Nanobody substitutions against an AsnC-like protein

The target is an AsnC-like helix-turn-helix protein from Thermomonosporaceae.

Target sequence: MNAIAPSAVRPETGRAVRPETGREAALEALVRVRLVGGAEHEQFEKHLRAEATVVDAWRLAGDCDYEVRLSCRTLADLDIAVGELRSAGGHTSTTLVLHRVNLDEQ

Starting nanobody: EVQLVESGGGLVKPGGSLRLSCAASGRTDSILFMAWFRQAPGKEREFVSAIRRGGFTFYADSVKGRFTISRDNAKNSLYLQMNSLRAEDTAVYYCAALVDPGFVKYPESVDVWGQGTLVTVSS

Computed backbone of the complex, before any changes:
């Protein structure tokens, strides 16, 4: 079974220079995906497993089938990653994460 | 730090087989994906196969059905079994690791490279 063809799109060249000791903060997004056009859950989940930009994923009940958490270094890379989810699954709705709330903070 | 060392390259006739190995050392618990790439003379380094930390594997279309990636977690080793080799498989093969999230199929997303091992497929 062929899961996903490799993406033909390269990450954007406008990425900031990354020093050895001072990495750029990652951009995260939450992407809701509704499978359309005969896309199958098993095939979509194989796609998710083959993408290192995908750092978490949930199968949902309701109007959407998945929520996917993406991590990328640039908005251009994030746009590419969302596009790959759309191509693999169908409709996407993207919300950029501003920050995570640390629930263990004293 | 993660370090990668490949071995197992050599000369083989078309239709033959080779098994490549990659020994990983250092902070191997930080690796999200391990992968094989290859670079033929005069060409860009291209994706061959990858394995996710959880064991999921995937392949470039050109090698599907002929190559099998696998991992031995106890030995921190990655393998590439190459069967039904063709002249176009001639390349330097590189072991690769991704520690940070990125596009696993693009060389620029790779965080750690091995030094490479040459595979020559020739009559």
């Amino acid at each position: 079974m062929n899961a996903i063809a490799p993406s033909a799109v390269r990450p954007e060249t406008g990425r900031a220079v990354r020093p050895e000791t001072g990495r750029e903060a990652a951009l995260e997004a939450l992407v809701r995906v509704r499978l359309v056009g005969g896309a199958e859950h098993e095939q979509f989940e194989k796609h998710l497993r083959a993408e290192a930009t995908v750092v978490d994923a949930w199968r949902l009940a309701g109007d959407c089938d998945y929520e996917v958490r993406l991590s990328c270094r640039t908005l251009a890379d994030l746009d590419i990653a969302v596009g790959e989810l759309r191509s693999a699954g169908g409709h996407t709705s993207t919300t950029l994460v501003l920050h995570r709330v640390n629930l263990d903070e004293q | 730090e993660v370090q990668l060392v490949e071995s197992g390259g050599g000369l083989v006739k078309p239709g033959g087989s080779l098994r490549l190995s990659c020994a990983a050392s250092g902070r191997t618990d930080s690796i999200l994906f391990m992968a094989w790439f290859r670079q033929a003379p005069g060409k860009e380094r291209e994706f061959v196969s990858a394995i996710r930390r959880g064991g999921f594997t995937f392949y470039a279309d050109s090698v599907k059905g002929r190559f099998t990636i696998s991992r031995d977690n106890a030995k921190n080793s990655l393998y590439l079994q190459m069967n039904s080799l063709r002249a176009e498989d001639t390349a330097v093969y590189y072991c690769a690791a991704l520690v940070d999230p990125g596009f696993v199929k693009y060389p620029e997303s790779v965080d750690v490279w091995g030094q490479g091992t040459l595979v020559t497929v020739s009559s």

The site includes the target's helix and loop from Lys46 to Thr53, strand residues Val55 and Ser71, helical Asp77 and Ile80, and loop residues Arg18, Arg23 and Arg73. Numbering is sequential along each chain, with no antibody scheme. All structures and outcomes here are computed, not measured, so real binding may differ. Each trial alters the incumbent, the best nanobody so far, and is compared with it.

Problem: What does Lys105Tyr do in the binder's CDR3 loop?

Solution: Computed binding goes down. Lys105 has no steady target contact and the variant cannot be placed reliably, so contacts do not explain the loss.

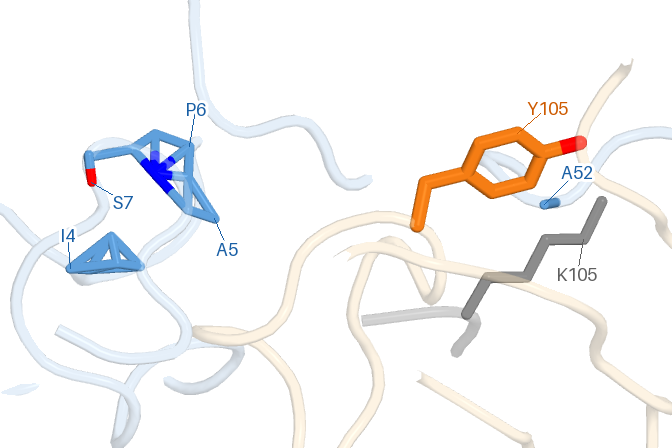
Lys105Tyr appears near target Ser7 and Ala52, with the old side chain gray, the new orange and target residues blue. Throughout, dashed lines are the polar contacts of just the one model drawn; the text follows the consensus of the predictions, so the two can differ.

Problem: How does Phe33Met in CDR1 fare?

Solution: The predicted effect is negative. Phe33 rests against target Ala50, Glu51 and Ala52. The variant's pose is uncertain, but flexible methionine may cover this patch less well than a flat ring.

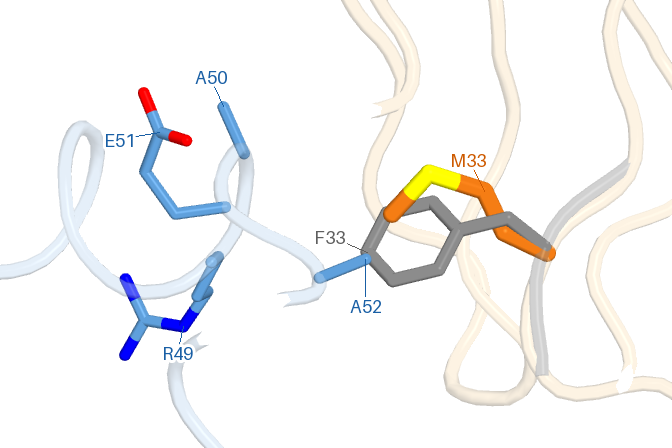
Phe33Met is shown beside target Ala50, Glu51 and Ala52.

Problem: What follows from Gly102Glu in CDR3?

Solution: It is predicted to destabilize the complex. Gly102 forms a backbone-to-backbone hydrogen bond with target Thr53. No dependable pose emerges with glutamate, whose side chain may obstruct that close approach.

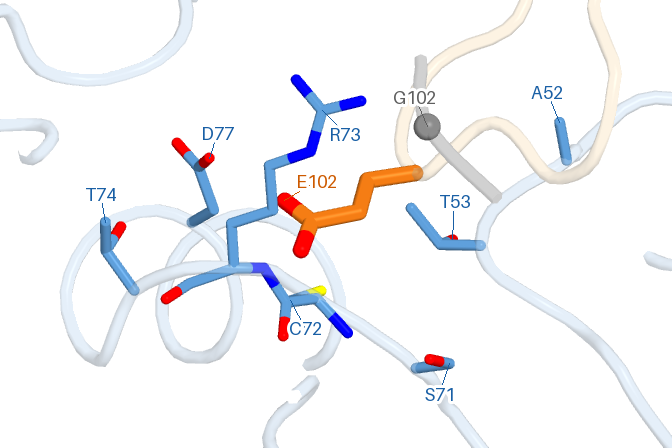
Gly102Glu is drawn with target Thr53, Arg73 and Asp77.

Problem: What about Phe56Asp/Gly102Leu, spanning CDR2 and CDR3?

Solution: The modelled interaction gets weaker, and its geometry is unclear. Aspartate removes the ring lying against target Lys46, Arg49 and Ala50, while leucine may crowd the bond to target Thr53. Either could be responsible.

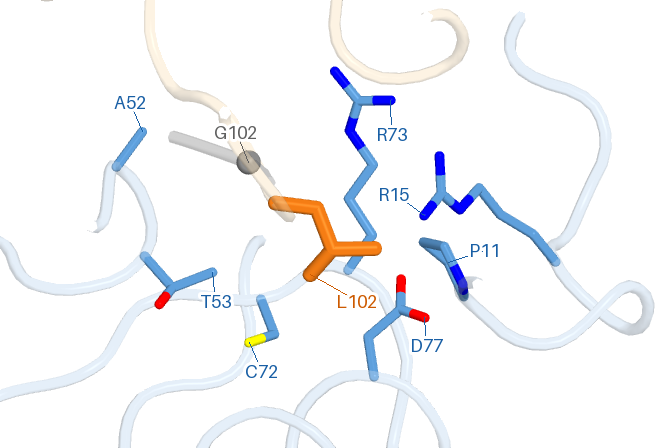
Gly102Leu is shown with target Ala52, Thr53 and Asp77.

Problem: How does Phe103Leu in CDR3 compare?

Solution: Computed binding goes up, making this the incumbent. Leucine keeps the contacts with target Thr53, Asp77, Ile80 and Ala81 but drops Pro11. The pose shifts: binder Ser109 gains a backbone hydrogen bond to target Arg73, while salt bridges from binder Asp100 to target Arg73 and binder Glu108 to target Arg10 disappear. The smaller hydrophobic side chain may seat the loop better.

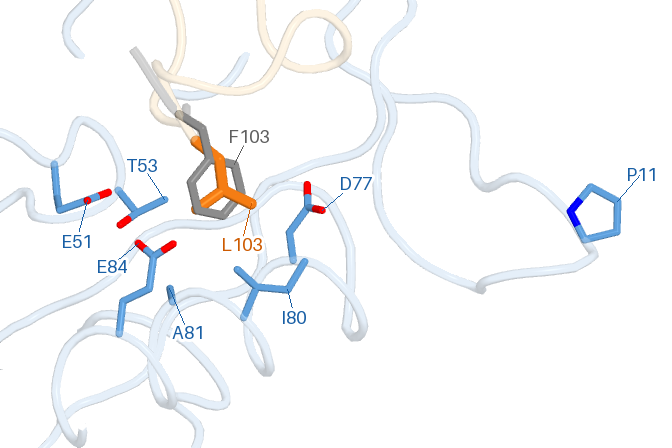
Phe103Leu appears among target Thr53, Asp77, Ile80 and Ala81.

Problem: What happens with Phe58Val/Asp100Glu, in CDR2 and CDR3?

Solution: The predicted effect is positive, and both substitutions carry forward. Valine still touches target Ala50. Glu100 lies against target Arg73, giving up aspartate's backbone hydrogen bond there and its salt bridges to target Arg18 and Arg23. Binder Ser109 also loses its bond, so the contacts leave the gain unexplained.

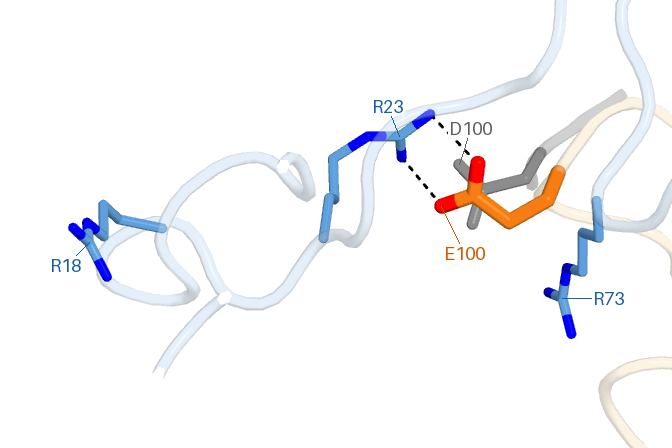
Asp100Glu is drawn with target Arg18, Arg23 and Arg73.

Problem: What does Lys105Val do in CDR3?

Solution: Computed binding goes down sharply, with no trustworthy pose. Lys105 again has no steady partner. Since tyrosine also fares worse, lysine may help indirectly through charge or loop shape.

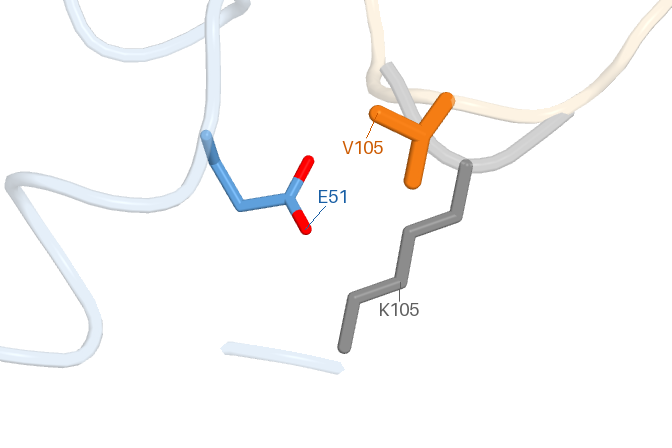
Lys105Val is shown near target Glu51.

Problem: How does Phe33Asn/Asp111Thr, in CDR1 and CDR3, fare?

Solution: The pair is predicted to destabilize the complex greatly, leaving its arrangement uncertain. It removes both the ring covering target Ala50 to Ala52 and the charge pairing with target Arg73, and their costs cannot be separated.

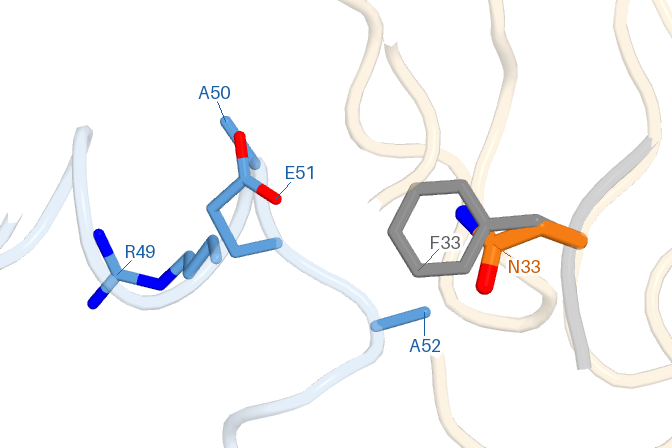
Phe33Asn appears beside target Ala50, Glu51 and Ala52.

Problem: What comes of Leu103Lys/Tyr106Phe in CDR3?

Solution: The modelled interaction gets much weaker. Both original residues touch target Ile80, and the variant has no reliable placement. A charge in leucine's partly nonpolar seat may be costly, though tyrosine's lost hydroxyl could also matter.

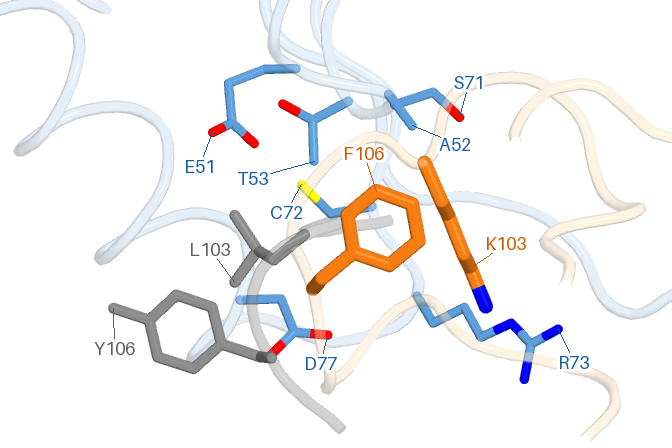
Leu103Lys/Tyr106Phe is drawn with target Thr53, Arg73 and Asp77.

Problem: What about Glu100Tyr/Tyr106Arg in the same loop?

Solution: This pair is predicted to stabilize the complex and joins the incumbent. Tyr100 only grazes target Arg23 and Arg73, whereas Arg106 trades contact with target Ile80 for a salt bridge to Asp77. Binder Ser109 regains its backbone bond to target Arg73. The new charge pair plausibly helps, but is not tested alone.

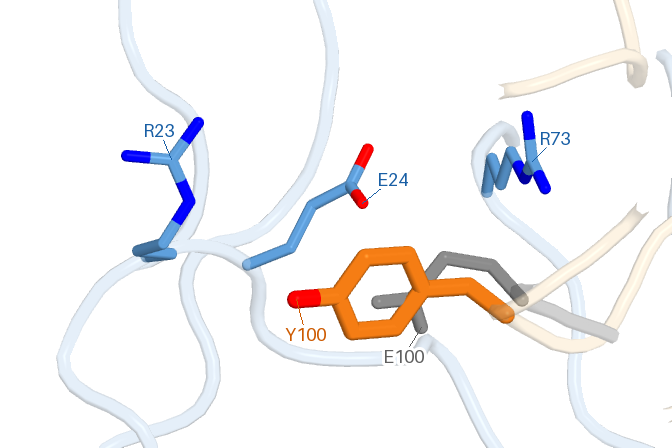
Glu100Tyr is shown with target Arg23, Glu24 and Arg73.

Problem: How does Phe56His/Ser109Thr, in CDR2 and CDR3, compare?

Solution: The predicted effect is strongly negative, although both positions keep their contacts. Binder Gly102 gains a backbone bond to target Ala52, and binder Val104 stops packing against target Glu51. Polar histidine may suit the helix surface less well, but the contacts hardly explain so large a loss.

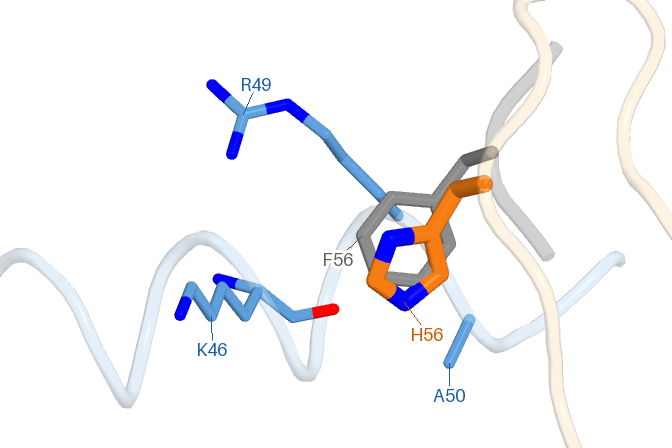
Phe56His appears against target Lys46, Arg49 and Ala50.

Problem: What follows from Val110Tyr in CDR3?

Solution: The modelled interaction gets stronger, and the substitution is kept. Neither side chain steadily touches the target, but binder Leu98 and Val104 now rest on target Ala52, suggesting an indirect effect on loop shape.

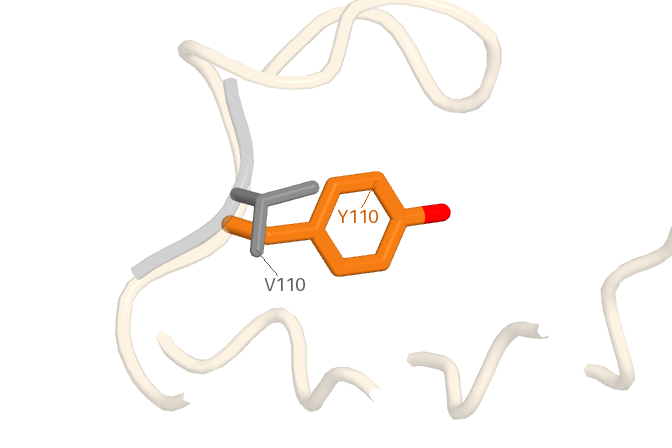
Val110Tyr is shown with no target residue close enough to draw.

Problem: What does Arg106His/Asp111Ser do in CDR3?

Solution: Computed binding stays about level, so the incumbent remains. His106 brushes target Ile80 instead of pairing with Asp77, and Ser111 gives up salt bridges to target Arg23 and Arg73. These bridges apparently are not essential.

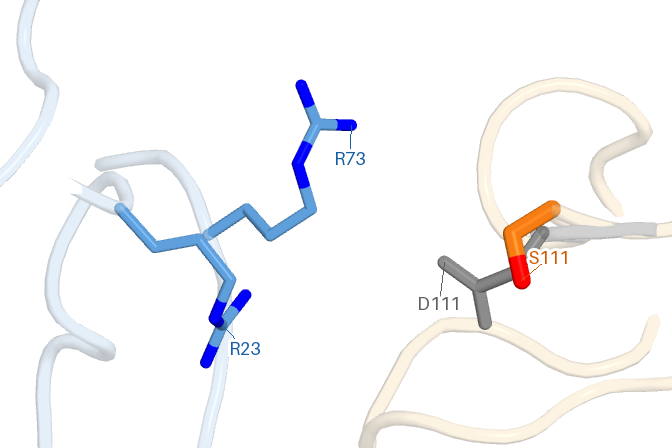
Asp111Ser is drawn with target Arg23 and Arg73.

Problem: How does Leu98Thr/Arg106Lys in CDR3 fare?

Solution: Computed binding goes down steeply. Lysine keeps the bridge to target Asp77, but Thr98 leaves target Ala52 and only skims Arg73. The pose shifts, and although binder Gly102 gains a backbone bond to target Ala52, binder Phe33 loses target Ala50 and Glu51, and binder Val104 loses its backbone bond to that glutamate. Disturbing this patch may explain the loss.

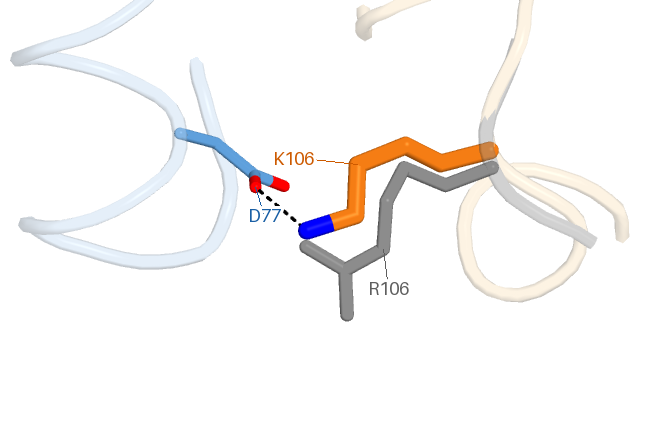
Arg106Lys appears beside target Asp77.

Problem: What happens with Leu103Asp/Arg106Phe in CDR3?

Solution: A large negative effect is predicted, without a dependable pose. Leucine's packing against target Thr53, Asp77 and Ile80 is at stake, as is arginine's salt bridge. The new aspartate may also repel target Asp77.

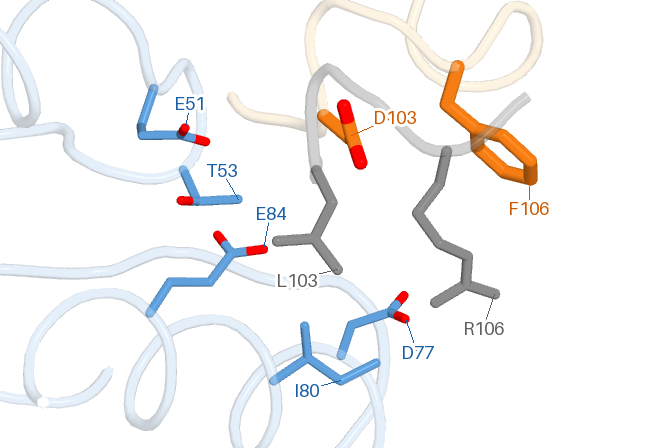
Leu103Asp/Arg106Phe is shown with target Thr53, Asp77 and Ile80.

Problem: What comes of Phe56Asn/Leu103Tyr, in CDR2 and CDR3?

Solution: The modelled interaction gets far weaker. Asn56 touches target Arg49 and bonds to its backbone but loses Lys46 and Ala50. Tyr103 keeps leucine's contacts, adding target Glu51 and hydrogen bonds to the backbones of Asp77 and Ala81, while binder Glu108 and Asp111 lose their links to target Arg73. The extra bonds seem not to repay the losses.

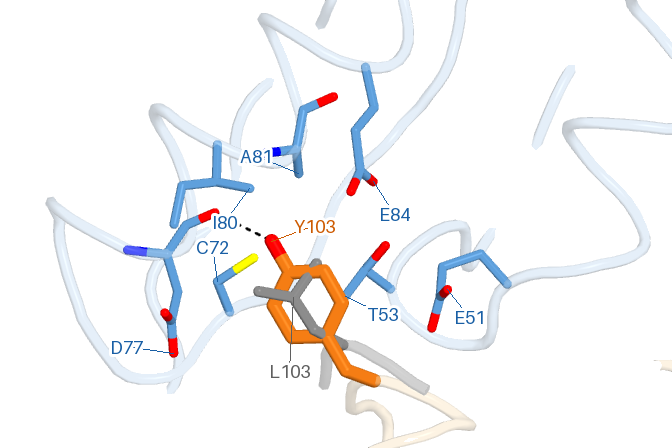
Leu103Tyr is drawn among target Thr53, Asp77, Ile80 and Ala81.

The best design overall carries Phe58Val/Asp100Tyr/Phe103Leu/Tyr106Arg/Val110Tyr. Its predicted binding is far better than the start's, and its interface is modelled with confidence.

Final nanobody: EVQLVESGGGLVKPGGSLRLSCAASGRTDSILFMAWFRQAPGKEREFVSAIRRGGFTVYADSVKGRFTISRDNAKNSLYLQMNSLRAEDTAVYYCAALVYPGLVKRPESYDVWGQGTLVTVSS

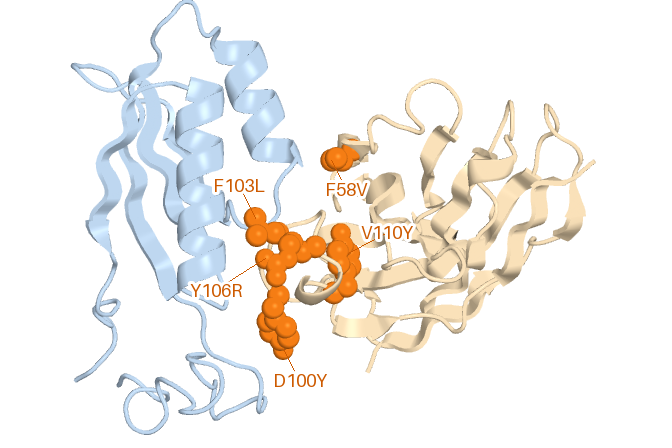
The whole final complex shows the target pale blue, the binder pale orange and side chains differing from the start as orange spheres.

The predictions favor a binder that covers target Lys46 to Ala52 with nonpolar side chains: phenylalanines at 33 and 56, supported by Val58, Leu98 and Val104. In CDR3 they favor Pro101 against target Val55 and Ser71, glycine at 102 for the backbone bond to target Thr53, and leucine at 103 beside target Ile80. Binder Tyr100 and Arg106 are favored as a pair, although the salt bridges from binder Arg106 and Asp111 appear dispensable. Binder Lys105 and Tyr110 are preferred despite having no steady contact. The predictions argue against a side chain at 102 and, on evidence from paired substitutions only, against polar replacements at 33, 56 or 98 and a charge or tyrosine at 103.